# Fitting a minibinder to a RelE/ParE family toxin

A surface that mixes hydrophobic side chains with acidic ones poses a double problem. Its nonpolar groups gain from being covered, but its carboxylates give up water only at a cost, so a binder must match both shape and charge. The target here, a type II toxin-antitoxin system RelE/ParE family toxin from Nesterenkonia, presents such a surface, formed largely by helices.

Target sequence: MASKLHFTDLAIADLQRRWEYLDEVAGPEIADSDHFKIVDFCQTLLSTAESRSVRQDIAAGCRLAFYDKRIVVAYRVIRGHVEVVAVYSSRQDYESRLQAPARWSND

Starting minibinder, 70 residues: MSKQQYFFLKINAKPAMREAKKEGKRTVSRETAEEIYEYLRDKQGVEVSRETFFKLFDKLLKENGFELVD

A model of the two together, with the target as the first chain:
């Protein structure tokens, strides 16, 4: 069972882009609510992280969690921590985007 | 604190300012700020010193017409 949740800078940038989009089309209250729901969902990964299959076809150690059929959270488990590396809409080509090496860099 | 991590600070500060405004106030307590700091550190993995957090949080509040109070 993982003990800590960490978001990479790129994952946070994904969340910020989504927030900005929702703020523009639906307003700040909806954007805030959506953001907190996604972060709460990511917290649930701490207890269930290793129950999902590793998607080695996408990247080494890559695991995918789907929130509400709308959100894809890409993460990995490192030394008992869950590290979220990307957050995409399920409508995006997330499998191709996740093959970018920068997503899986420690820097 | 990275630029991206500062986004998390900003978005977590918004509910506190909104609640204060609903009460007719433009103040946020130090106790509430402490709770926000702990949430960022413990639940979102933000690596920032308590001192740096409070400095940035105070500045953010002032920029929005709010004041940090004891």
């Amino acid at each position: 069972m993982a003990s800590k949740l960490h978001f990479t800078d790129l994952a946070i940038a994904d969340l910020q882009r989504r927030w900005e989009y929702l703020d523009e089309v639906a307003g700040p209250e909806i954007a805030d609510s959506d953001h907190f729901k996604i972060v709460d969902f990511c917290q649930t990964l701490l207890s269930t992280a290793e129950s999902r299959s590793v998607r080695q076809d996408i990247a080494a150690g890559c695991r995918l969690a789907f929130y509400d059929k709308r959100i894809v959270v890409a993460y990995r488990v490192i030394r008992g921590h869950v590290e979220v590396v990307a957050v995409y809409s399920s409508r995006q080509d997330y499998e191709s985007r996740l093959q970018a090496p920068a997503r899986w860099s420690n820097d | 604190m990275s630029k991206q991590q500062y986004f998390f600070l900003k978005i977590n500060a918004k509910p506190a300012m909104r609640e204060a405004k609903k009460e007719g106030k433009r103040t946020v307590s130090r106790e509430t700020a402490e709770e926000i700091y702990e949430y960022l550190r413990d639940k979102q993995g933000v690596e920032v010193s308590r001192e740096t957090f409070f400095k940035l949080f105070d500045k953010l509040l002032k920029e929005n017409g709010f004041e940090l109070v004891d």

The binder approaches mainly through its first helix. Binder Phe7, Phe8 and Ile11 cover a patch that includes target Ile12, Leu15, Trp19 and His35. At one end, binder Ser2 hydrogen-bonds to target Asp9; at the other, binder Lys14 and Arg18 form salt bridges with target Asp32.

All structures here are predicted, and every binding outcome is computed from them, not measured. Each trial modifies the running best, initially the starting design, and is compared with it.

## Trial 1: P15G and R18K

What P15G and R18K do together, basically, is leave predicted binding about as it was. In the first helix, binder Pro15 rests against target Phe36 and binder Arg18 pairs with target Asp32. Neither replacement keeps a lasting contact, and binder Ile11 also loses target Trp19. These losses do not explain the unchanged result, and the effects of the two mutations cannot be separated. Neither is kept.

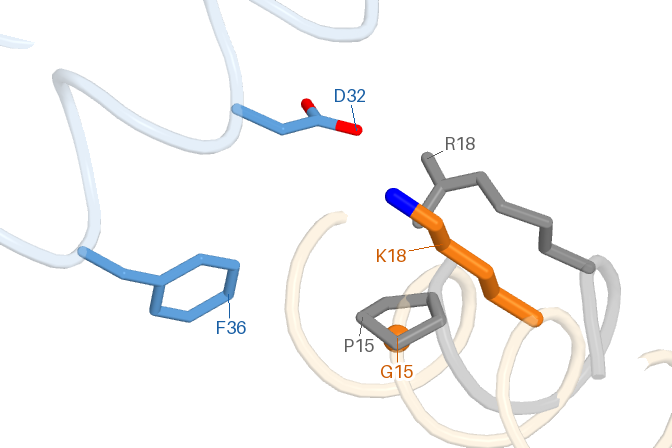
P15G and R18K, with old side chains in gray, new ones in orange, and target Asp32 and Phe36 in blue. The close-ups each come from a single predicted structure, whose polar contacts are dashed; the text counts only contacts that most of the models share.

## Trial 2: Q4L

Incorporating Q4L is predicted to reduce affinity. Near the start of the binder's first helix, leucine meets target Asp9, Ile12 and Ala13 just as glutamine does, but binder Ser2 loses its hydrogen bond to target Asp9. A bulky, branched hydrocarbon may sit poorly beside that carboxylate. The binder retains Gln4.

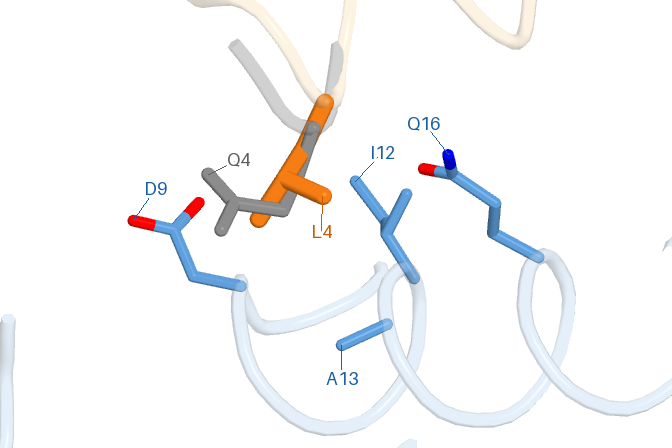
Q4L beside target Asp9, Ile12, Ala13 and Gln16.

## Trial 3: K14V

Basically, K14V pushes predicted binding sharply downward. Binder Lys14 lies against target Asp32 and forms a salt bridge with it, whereas valine only grazes it. The lost charge pair could matter, but so could valine's β-branched shape, which is generally unfavorable within a helix. The mutation is discarded.

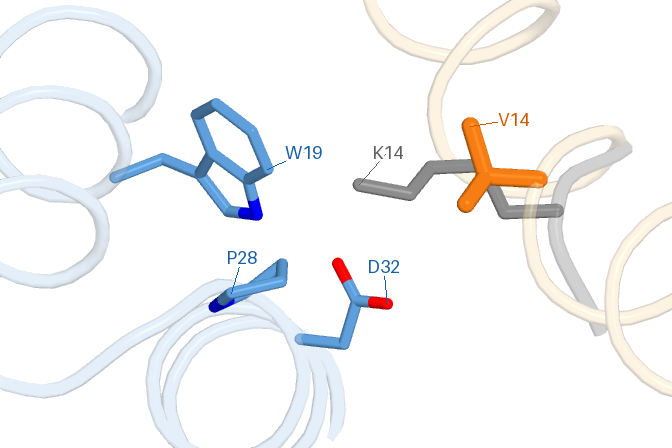
K14V near target Trp19, Pro28 and Asp32.

## Trial 4: F8Y

What F8Y does is greatly reduce computed binding. Binder Phe8 nestles among target Phe7, Ile12, Leu15 and His35; with tyrosine, the binder cannot be placed reliably. The added hydroxyl probably enters a mostly nonpolar space that offers too little room or no substitute for water. Phenylalanine stays.

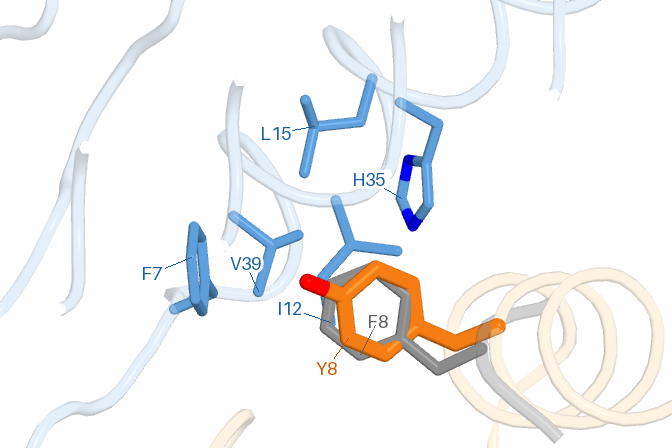
F8Y among target Phe7, Ile12, Leu15, His35 and Val39.

## Trial 5: N12F

Incorporating N12F is expected to lower affinity substantially. Binder Asn12, in the first helix, only brushes target Phe36. Although two aromatic rings can pack well, this variant yields no dependable bound arrangement, perhaps because the gap is too narrow for a ring. The starting design remains the running best.

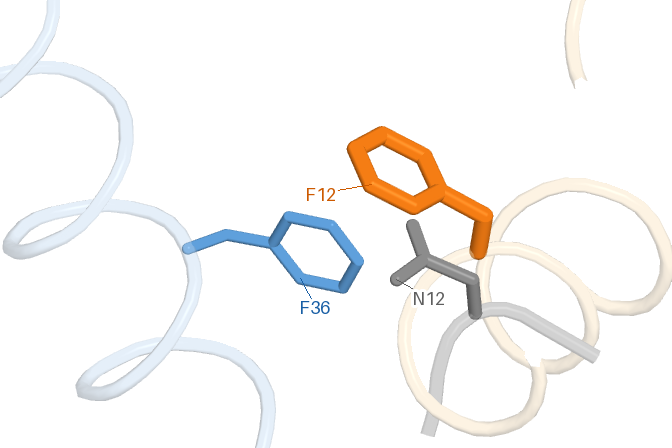
N12F next to target Phe36.

## Trial 6: K14M

Basically, K14M pushes modelled binding upward. The salt bridge to target Asp32 disappears, and methionine makes no persistent target contact. Elsewhere, binder Pro15 loses target Phe36, but the second helix engages: binder Tyr39 meets target Phe36 and Val39, and binder Gln44 hydrogen-bonds to target His35.

Since valine and methionine both remove the charge, that loss alone cannot explain trial 3. Unbranched, helix-favoring methionine may let the binder settle in a way that valine does not. K14M is carried forward in the new running best.

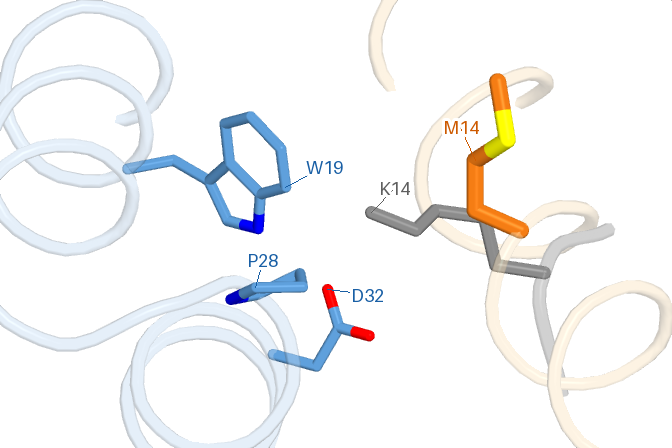
K14M near target Trp19, Pro28 and Asp32.

## Trial 7: F7L

What F7L does is weaken predicted binding severely. Binder Phe7 lies against target Gln16 and Trp19, and the leucine variant has no well-defined position on the target. Leucine is also hydrophobic, so the reach or flat face of the ring is probably what suits the neighboring tryptophan. The mutation is not kept.

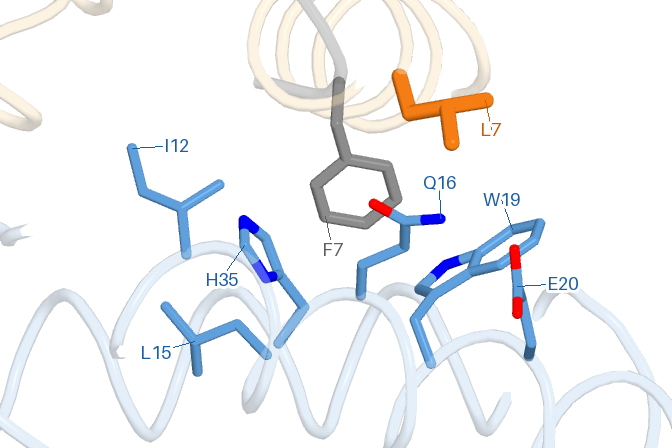
F7L with target Ile12, Leu15, Gln16, Trp19, Glu20 and His35.

## Trial 8: F8Y

Incorporating F8Y, now alongside binder Met14, is predicted to reduce affinity greatly. The fit of phenylalanine against target Phe7, Ile12, Leu15 and His35 again gives way to an uncertain complex. The same result in two backgrounds suggests that the difficulty is local to the hydroxyl. The binder keeps Phe8.

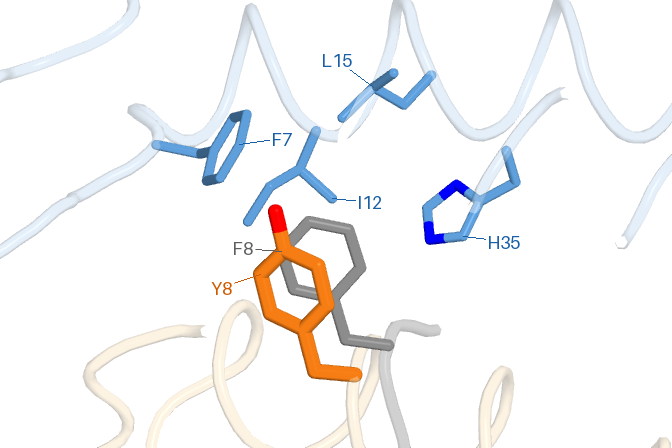
F8Y among target Phe7, Ile12, Leu15 and His35.

## Trial 9: I11L

Basically, I11L moves computed binding neither up nor down. Both isomers contact target Trp19 and His35 from the first helix, and a new contact between binder Met14 and target Trp19 brings no clear benefit. This position seems tolerant of where its side chain branches. The running best is unchanged.

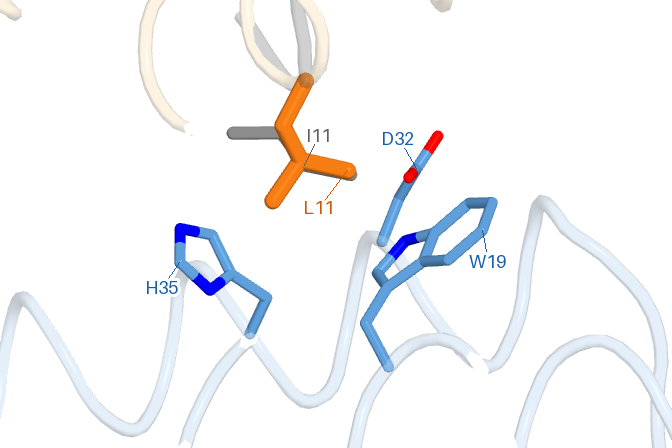
I11L beside target Trp19, Asp32 and His35.

## Trial 10: I11N

What I11N does is cut predicted binding steeply. Isoleucine covers the rings of target Trp19 and His35, whereas asparagine leaves the binder's placement unresolved. Asparagine resembles the tolerated leucine in shape, which points to its polar amide as the likely cause. The binder retains Ile11.

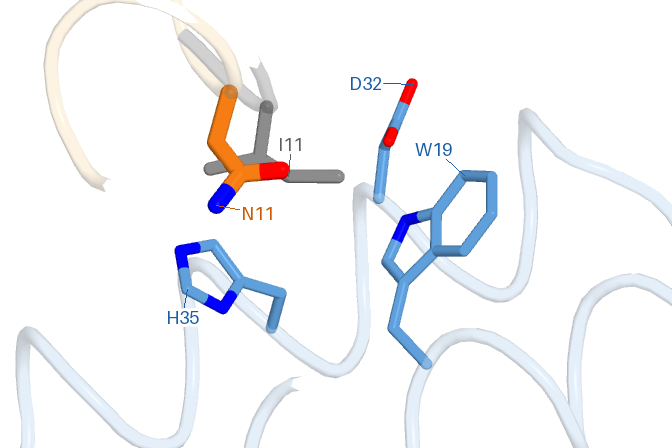
I11N beside target Trp19, Asp32 and His35.

## Trial 11: Q4A

Incorporating Q4A is expected to boost affinity. Alanine touches target Asp9 and Ile12, as glutamine does in the running best, so the contacts alone do not explain the gain. Taken with Q4L, the result suggests a close approach where a small, helix-favoring residue fits better than a large hydrophobic one. Q4A joins K14M in the running best.

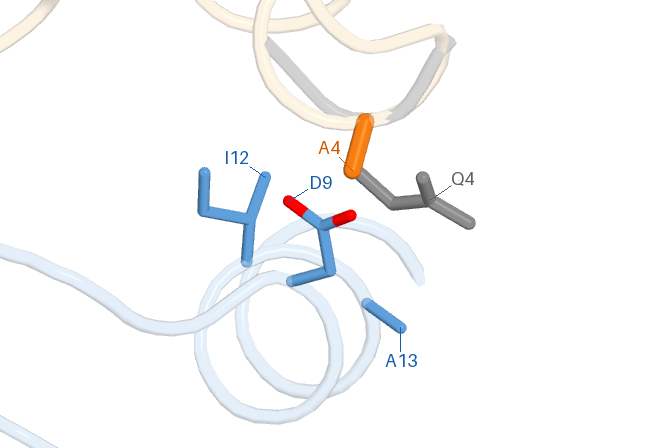
Q4A facing target Asp9, Ile12 and Ala13.

## Trial 12: Q5R

Basically, Q5R drives modelled binding far downward. Binder Gln5, early in the first helix, only skims target His6, Asp9 and Ile12, while arginine forms a salt bridge with that aspartate. However, binder Arg18 loses target Pro28, binder Tyr39 loses target Val39, and binder Gln44 trades its hydrogen bond to target His35 for contact with target Val39. Accommodating the new charge pair may shift the binder at the expense of the wider interface. The mutation is discarded.

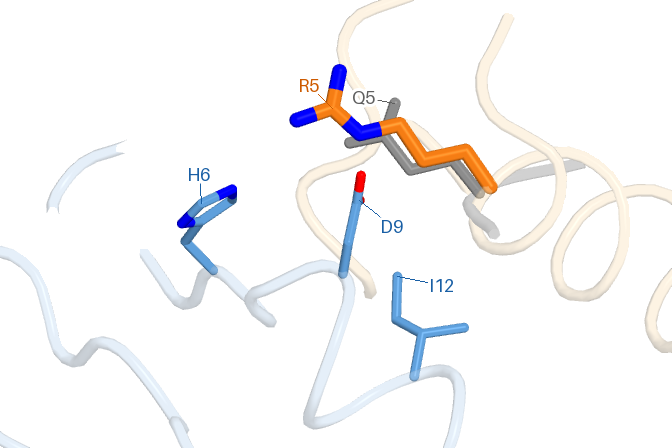
Q5R near target His6, Asp9 and Ile12.

## Trial 13: R18E

What R18E does is reduce predicted binding by a wide margin. Binder Arg18 touches target Pro28 and pairs with target Asp32; glutamate holds neither contact, and the second helix's contacts change as in trial 12. Because trial 1 loses the same salt bridge without evident cost, repulsion from target Glu29 and Asp32 is the likelier explanation. Arginine stays.

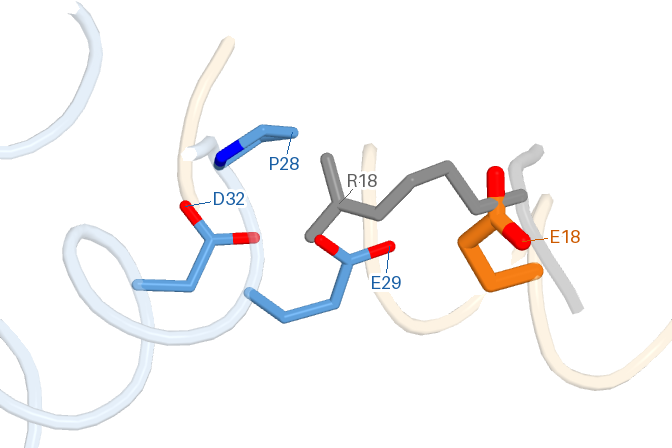
R18E opposite target Pro28, Glu29 and Asp32.

## Trial 14: F8W and I11V

Incorporating F8W with I11V is predicted to lower affinity sharply. Tryptophan keeps the partners of binder Phe8 and adds target Val39, valine still meets target Trp19 and His35, and binder Phe7 gains target Leu15 and His35. Yet the hydrogen bonds from binder Ser2 and Gln44 vanish, and binder Tyr39 loses target Val39. The larger ring may wedge other parts of the interface apart, although this trial isolates neither mutation. The pair is not kept.

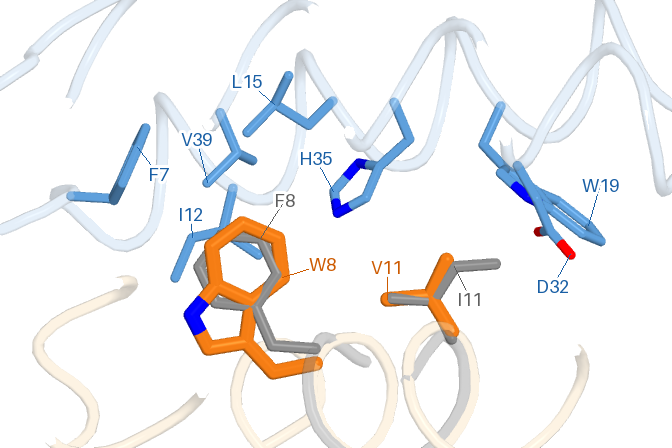
F8W and I11V with target Phe7, Ile12, Leu15, Trp19, His35 and Val39.

## Trial 15: S2R and I11V

Basically, S2R with I11V pushes computed binding upward. In the binder's opening loop, Ser2 offers a hydrogen bond to target Asp9. Arginine instead forms salt bridges with target Asp9 and Asp107 and hydrogen-bonds to the backbone of target Phe7. Binder Val11 preserves the contacts with target Trp19 and His35, while binder Phe7 again gains target Leu15 and His35.

A long, positive side chain plausibly suits this acidic corner, but the credit belongs to the pair. Valine's presence here also makes tryptophan the likelier source of trouble in trial 14. Both mutations enter the running best.

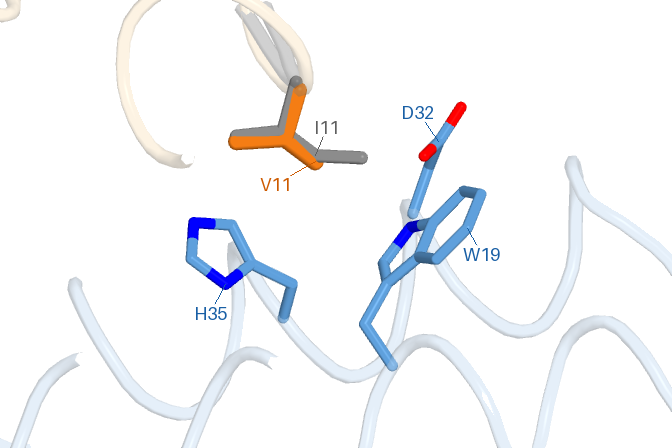
I11V beside target Trp19, Asp32 and His35.

## Trial 16: N12P

What N12P does is reduce expected binding. Binder Asn12 by now rests against target Phe36, and proline does likewise. Binder Val11 also reaches that ring, but binder Arg2 loses its salt bridge to target Asp107. Proline lacks a backbone amide hydrogen and may distort the first helix enough to disturb the preceding loop. Asparagine is retained.

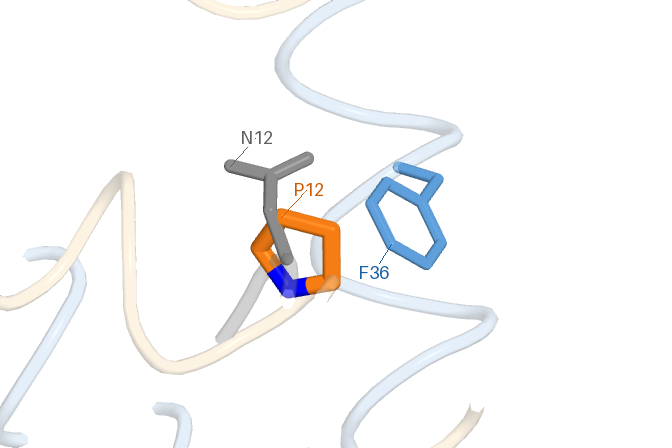
N12P next to target Phe36.

## The final design: S2R, Q4A, I11V and K14M

The best design overall comes from trial 15. It is predicted to bind far better than the starting design, and its interface is modelled with confidence.

Final sequence: MRKAQYFFLKVNAMPAMREAKKEGKRTVSRETAEEIYEYLRDKQGVEVSRETFFKLFDKLLKENGFELVD

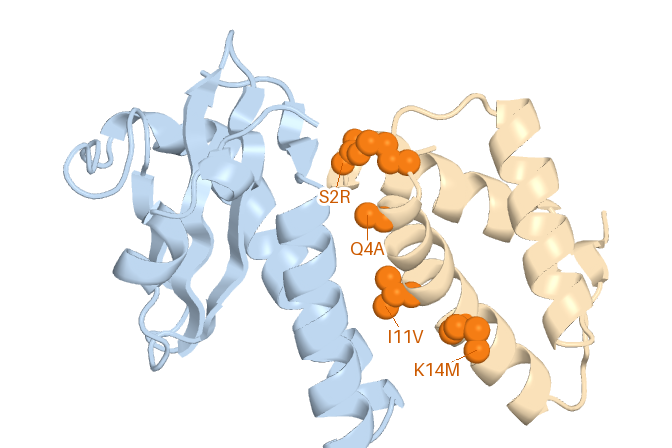
The final complex, with the target in pale blue, the binder in pale orange and the side chains that differ from the start as orange spheres.

## What this target wants from a binder

The predictions favor a hydrophobic center on the binder's first helix. Binder Phe7 lies against target Trp19 and its neighbors, and binder Phe8 fits among target Phe7, Ile12, Leu15 and His35. Binder position 11 takes an aliphatic residue: isoleucine, leucine or, at least alongside S2R, valine. Small alanine is preferred at binder position 4, and methionine over lysine or valine at 14.

Around this center, the predictions favor positive charges facing the acidic edges, with binder Arg2 at target Asp9 and Asp107, binder Arg18 at target Asp32, and binder Lys22 at target Glu29. The second helix adds support through binder Tyr39, against target Phe36 and Val39, and binder Gln44, bonded to target His35.

On the binder, the predictions disfavor leucine at 4 or 7, tyrosine and probably tryptophan at 8, a polar amide at 11, phenylalanine or proline at 12, and negative charge at 18. They also disfavor arginine at 5, which suggests that a new salt bridge is worth having only if the rest of the interface stays in place.